# Interface replacements in a nanobody designed against yeast PCC1

The target was the EKC/KEOPS complex subunit PCC1 of Saccharomyces cerevisiae.

Target sequence: MTSKREKSLDHTLELKIPFETERQATIATKVLSPDPILKPQDFQVDYSSEKNVMLVQFRSIDDRVLRVGVSSIIDSIKTIVEAMDVLS

Starting nanobody, numbered sequentially along the chain: QVQLQESGGGLVQPGGSLRLSCAASGFTFSRALWGWVRQAPGEGREWVSAIVTGDGSTYYADSVKGRFTIARDNVKNTLYLLMDSLKSDDTAVYYCARVQVKYPPFPTVKLYWGQGTQVTVSS

A model of the two together, with the target as the first chain:
Amino acid sequence: MTSKREKSLDHTLELKIPFETERQATIATKVLSPDPILKPQDFQVDYSSEKNVMLVQFRSIDDRVLRVGVSSIIDSIKTIVEAMDVLS
Amino acid sequence: QVQLQESGGGLVQPGGSLRLSCAASGFTFSRALWGWVRQAPGEGREWVSAIVTGDGSTYYADSVKGRFTIARDNVKNTLYLLMDSLKSDDTAVYYCARVQVKYPPFPTVKLYWGQGTQVTVSS
């Protein structure tokens, strides 16, 4: 196989994370959103929020990278949710 | 080596003012949620105010809006909480807290706490 598959981010996943309040979802979205200058070539994550729900959209070059990236980001989301529990 | 150190607490009369400070050291990344959490006797913890270091967005609990102001000094790497029109209900231990984000190659998040500083509003 000599074909070039670089930059094809066609393996995707979407998570919807409910927070207790709209403020919490907004804060989490802003904190987790990637720095614009730090854009990995083989994996991309987009965060947005509407009301109390944060939408997380994953795009990856293959399933292995997707699984690793999603697992890492779920751990980060868990930490933020625990921090938000202190907020309540 | 990562540290958050609060100062500025004390005893003040109702209607008075205080400024809390939180000096940060050992953080190499700037993306964070950085703010103040308070805990009154017999109560749970409550975020009072926070700033998102990336875009400077600020947040306030409804109970303190219009009375408290959060500010950051990037040169001194210090966070402030300016508290005006203090009430007895503001009596609590105030903790500086930081939700730090790192990006190698996926975001990881860690929560840091200071030791706390006592604020007492009493006549």
């Amino acid at each position: 196989m000599t074909s070039k598959r670089e930059k094809s981010l066609d393996h995707t996943l979407e998570l919807k994370i409910p927070f207790e309040t709209e403020r919490q979802a907004t804060i989490a979205t802003k904190v987790l959103s990637p720095d614009p200058i730090l854009k990995p070539q083989d994996f991309q994550v987009d965060y947005s929020s509407e009301k109390n729900v944060m939408l997380v959209q994953f795009r990856s070059i293959d399933d292995r990278v997707l699984r690793v990236g999603v697992s890492s980001i779920i751990d980060s989301i868990k930490t933020i949710v625990e921090a938000m529990d202190v907020l309540s | 080596q990562v540290q958050l150190q609060e100062s500025g607490g004390g005893l003040v009369q109702p209607g008075g003012s205080l400024r809390l400070s939180c000096a940060a050291s050992g953080f190499t990344f700037s993306r964070a949620l950085w703010g103040w959490v308070r805990q009154a006797p017999g109560e749970g913890r409550e975020w009072v105010s926070a700033i998102v270091t990336g875009d400077g967005s600020t947040y306030y609990a409804d109970s303190v809006k219009g009375r408290f102001t959060i500010a950051r000094d990037n040169v001194k790497n210090t966070l402030y909480l300016l508290m005006d029109s203090l009430k007895s209900d503001d009596t609590a231990v105030y903790y500086c807290a930081r939700v730090q984000v790192k990006y190698p190659p996926f975001p990881t998040v860690k929560l840091y706490w200071g030791q706390g500083t006592q604020v007492t509003v009493s006549s």

All structures and outcomes described here were computed, not measured.

## CDR3 and its neighboring loops

Mutant 1 carried Q100→D and V109→T in CDR3 and ranked about level with the starting design, which remained the parent sequence. Binder position 100 made no lasting contact in either form. V109 had rested against target S76, T79 and I80, and the similarly shaped threonine kept these contacts while adding a hydrogen bond to S76. Elsewhere, binder R31 lost its hydrogen bonds to the target backbone, possibly offsetting that gain.

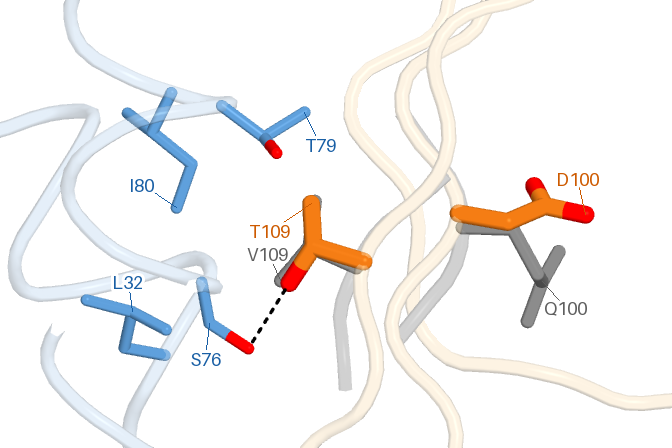
V109→T and Q100→D, with old side chains in gray, new ones in orange, and target L32, S76, T79 and I80 in blue. In every panel, a dashed line is a polar contact in that particular model; a bond that most other predictions lack is treated as absent in the text.

Mutant 2 combined R31→F in CDR1 with F106→H in CDR3 and scored below the parent sequence. R31 had hydrogen-bonded to the backbone of target K30 and S33, whereas phenylalanine, which lacks side-chain donors, found no stable partner. F106 had lain against target F43, V68, G69 and S72; the more polar histidine exchanged V68 for I73. The pose also shifted, and either replacement could have been responsible.

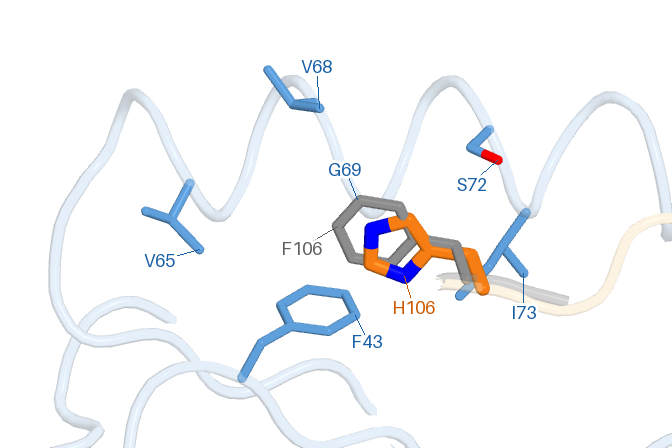
F106→H among target F43, V65, V68, G69, S72 and I73.

Mutant 3, with P105→K and T108→I in CDR3, ranked slightly better and became the parent sequence. Proline had only grazed target P40, but lysine formed a salt bridge with target D42. Binder position 108 remained marginal, near target S76. The charge pair was the likelier source of the gain, although neither replacement was tested alone.

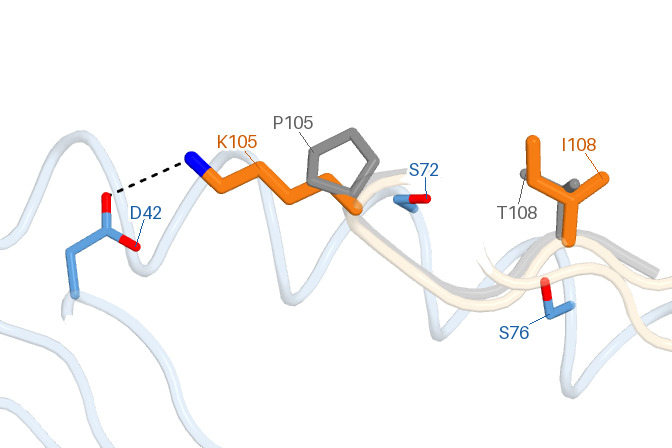
P105→K and T108→I with target D42, S72 and S76.

Mutant 4 introduced K102→R, K105→Y and I108→T in CDR3 and scored about the same, leaving the parent sequence unchanged. Tyrosine gave up the salt bridge to target D42, while binder positions 102 and 108 made little or no contact. The bridge thus appeared dispensable here, perhaps because binder V37 and R45 gained contacts with target L87.

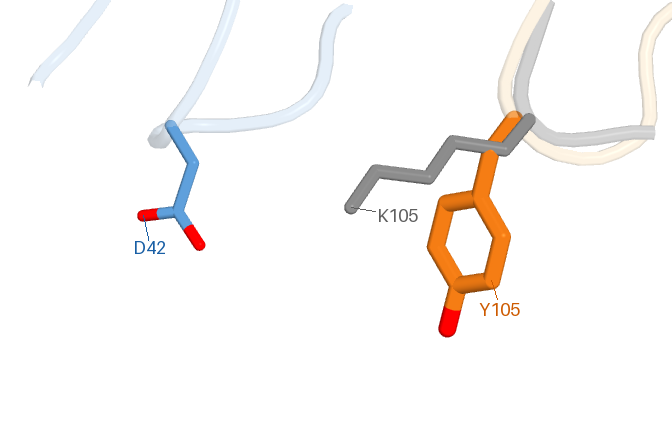
K105→Y shown with target D42.

In mutant 5, V52→L in CDR2 with V99→M and F106→S in CDR3 was computed to be strongly unfavorable. Leucine met target K30 instead of V31, and methionine settled against target I80. Serine retained none of the phenylalanine's contacts with target F43, V68, G69 and S72. Vacating that largely nonpolar patch was a plausible cause, though binder W47 and S57 also lost hydrogen bonds.

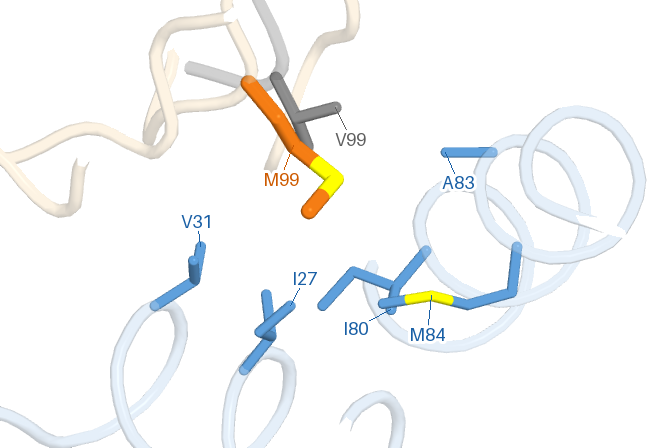
V99→M with target I27, V31, I80, A83 and M84.

Mutant 6 joined V52→L and Y59→Q in CDR2 with F106→V and was inferior by the score. Leucine again met target K30, and glutamine kept the tyrosine's contact with target I27 but not R23. Valine reached only target I73, suggesting that it was too short to substitute for the ring. The salt bridge from binder K105 to target D42 also disappeared.

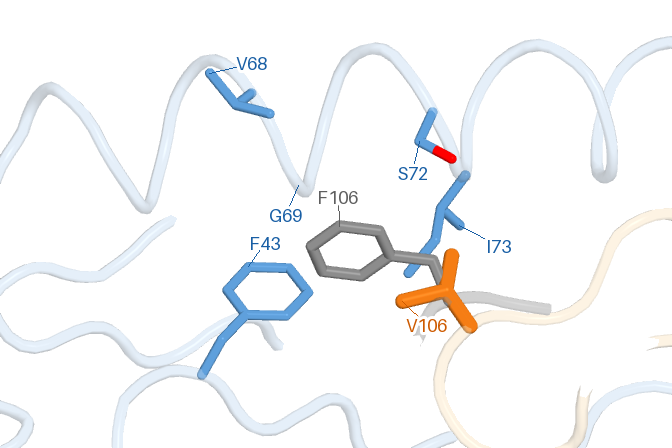
F106→V with target F43, V68, G69, S72 and I73.

Mutant 7 carried L33→F in CDR1 and V109→Y in CDR3 and ranked far worse. In the parent sequence, L33 lay against target I27, and V109 against target S76, T79 and I80. The mutant could not be placed reliably, so its contacts were unknown. Aromatic rings may have been too bulky at one or both of these helix-facing positions.

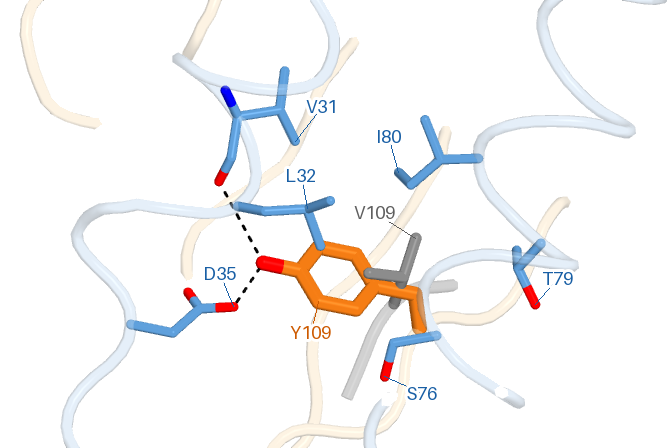
V109→Y with target V31, L32, D35, S76, T79 and I80.

## The target helix at S76 and the interface rim

Mutant 8, comprising G54→S in CDR2 and V109→T and K110→S in CDR3, scored above the parent sequence and replaced it. The serines brushed target K30 and T79, respectively, where their predecessors had made no persistent contact. Threonine hydrogen-bonded to target S76 and stayed against T79, a chemically reasonable match to two hydroxyl-bearing residues. Binder P107 gained a backbone hydrogen bond to target S72, and binder L111 reached target A83. Because V109→T had brought no net gain in mutant 1, the improvement could not be assigned to it alone.

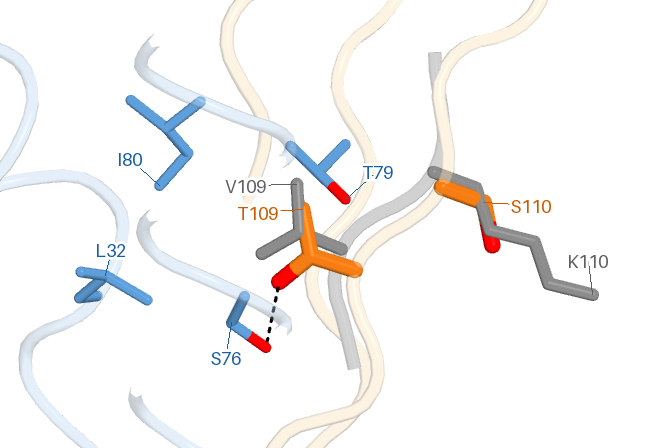
V109→T and K110→S with target L32, S76, T79 and I80.

Mutant 9 paired S30→G in CDR1 with K102→R in CDR3 and was superior by the score, so both were carried forward. Neither position engaged the target consistently before or after, and the contacts did not explain the result.

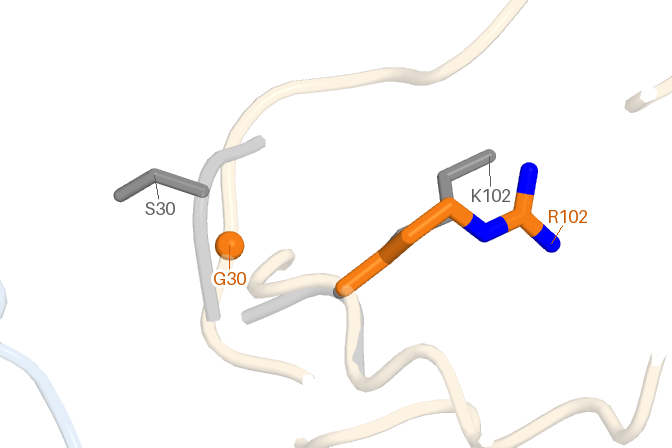
S30→G and K102→R, with no target residue near enough to be drawn.

## The central contacts of CDR2 and CDR3

Mutant 10, with V101→W and T109→V in CDR3, scored far below the parent sequence. V101 had sat against target V31, whereas tryptophan lay against target P34 and D35 in a shifted pose. Valine at binder position 109 lost the side-chain hydrogen bond to target S76. Since earlier parent sequences had accommodated that valine, the bulk of tryptophan was the more probable cause.

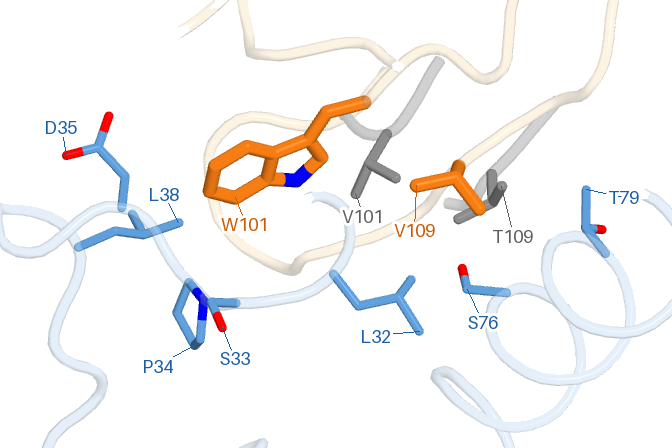
T109→V and V101→W with target residues including L32, P34, D35, S76 and T79.

Mutant 11 combined V52→N in CDR2 with Y103→Q and F106→I in CDR3 and was computed to be highly unfavorable. V52 had contacted target K30, and F106 had covered the patch around target F43. Y103 had lain along target S33, P34 and L38, hydrogen-bonding to the S33 backbone. No dependable pose emerged, but removing two aromatic rings together may have left CDR3 poorly anchored.

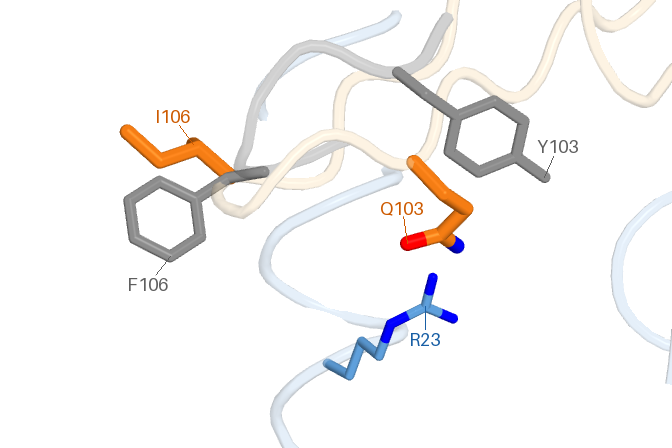
Y103→Q and F106→I, with the old binder superimposed on the new pose and target R23 drawn.

Mutant 12 introduced V101→F and F106→Y and was far inferior by the score. Phenylalanine kept target V31 and added L32 and I80, while tyrosine contacted the same residues as F106. However, binder R31 and V52 lost their contacts with target K30, and binder K65 approached the like-charged target R23. As in mutant 10, a large ring at position 101 may have disturbed neighboring interactions, though a cost from the tyrosine hydroxyl could not be excluded.

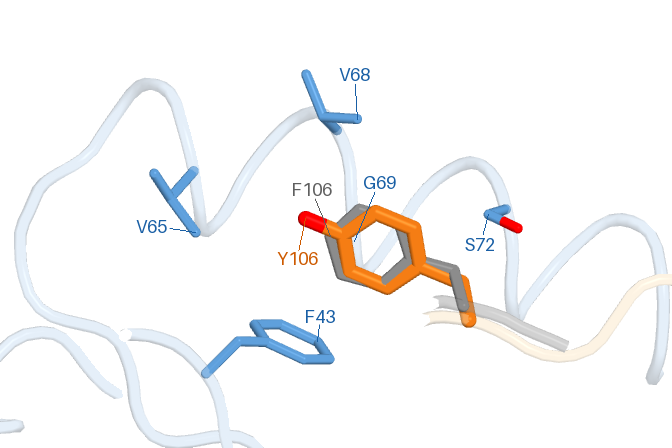
F106→Y with target F43, V65, V68, G69 and S72.

Mutant 13, carrying V52→I in CDR2 and S110→Y in CDR3, was computed to be roughly neutral and was not retained. Isoleucine extended the contact with target K30 to I27 and V31, while tyrosine found no regular partner. Binder Y59 lost its hydrogen bond to target K30, which may have canceled any benefit of the added packing.

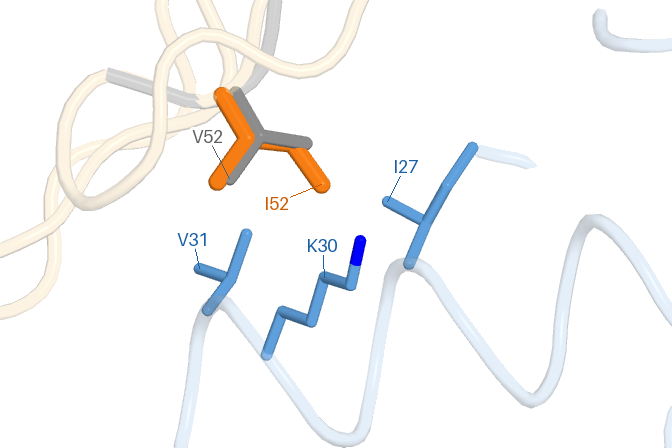
V52→I with target I27, K30 and V31.

Mutant 14 combined Y59→I in CDR2 with P107→Q and S110→H in CDR3 and ranked far worse. Isoleucine kept target I27 and reached L87 and S88, but lost the tyrosine's contact with R23 and hydrogen bond to K30. Glutamine formed hydrogen bonds to target Y47 and the L32 backbone, and histidine made no lasting contact. The new bonds apparently did not compensate for losing the tyrosine, the proline's restraint on the loop, or both.

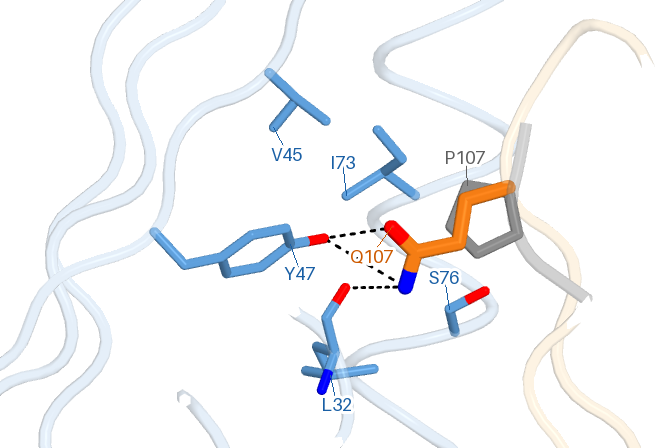
P107→Q with target L32, V45, Y47, I73 and S76.

## The interface as a whole

Mutant 9 was the best design overall and ranked far better than the start, with a confidently predicted interface. It carried S30→G, G54→S, K102→R, P105→K, T108→I, V109→T and K110→S.

Final sequence: QVQLQESGGGLVQPGGSLRLSCAASGFTFGRALWGWVRQAPGEGREWVSAIVTSDGSTYYADSVKGRFTIARDNVKNTLYLLMDSLKSDDTAVYYCARVQVRYPKFPITSLYWGQGTQVTVSS

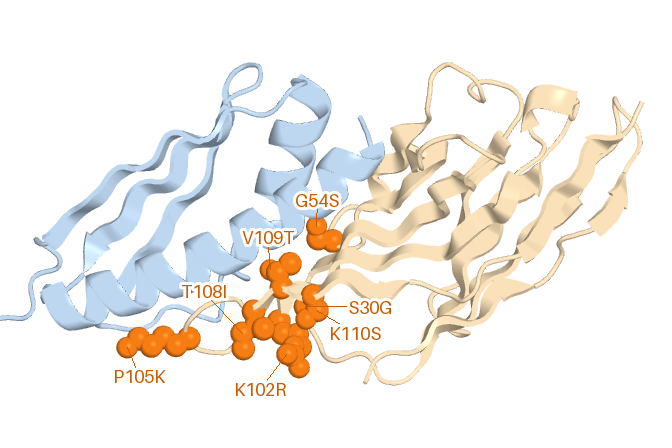
The final complex, with the target in pale blue, the binder in pale orange and side chains that differ from the start as orange spheres.

The predictions favored a CDR3 with aromatic side chains at F106, against the patch around target F43 and V68, and at Y103, along target S33, P34 and L38. Compact residues suited the helix-facing sites: V101 against target V31, P107 against target I73, and T109 or valine beside target S76 and T79. A positive side chain at binder position 105 complemented target D42 but appeared optional.

Outside CDR3, the favored design used R31 to engage the target backbone and D35, surrounded target K30 with the aliphatic V52 and the polar groups of D55, S57 and Y59, and set L33 against target I27. Framework R45, W47 and W113 covered target V86, although these were never varied.

The predictions argued against large rings at binder positions 101 and 109 or 33, and against giving up R31, Y59, Y103, F106 or P107. Because replacements always came in groups, these preferences were inferences, best supported for F106, whose every replacement occurred in a mutant that scored below its parent sequence.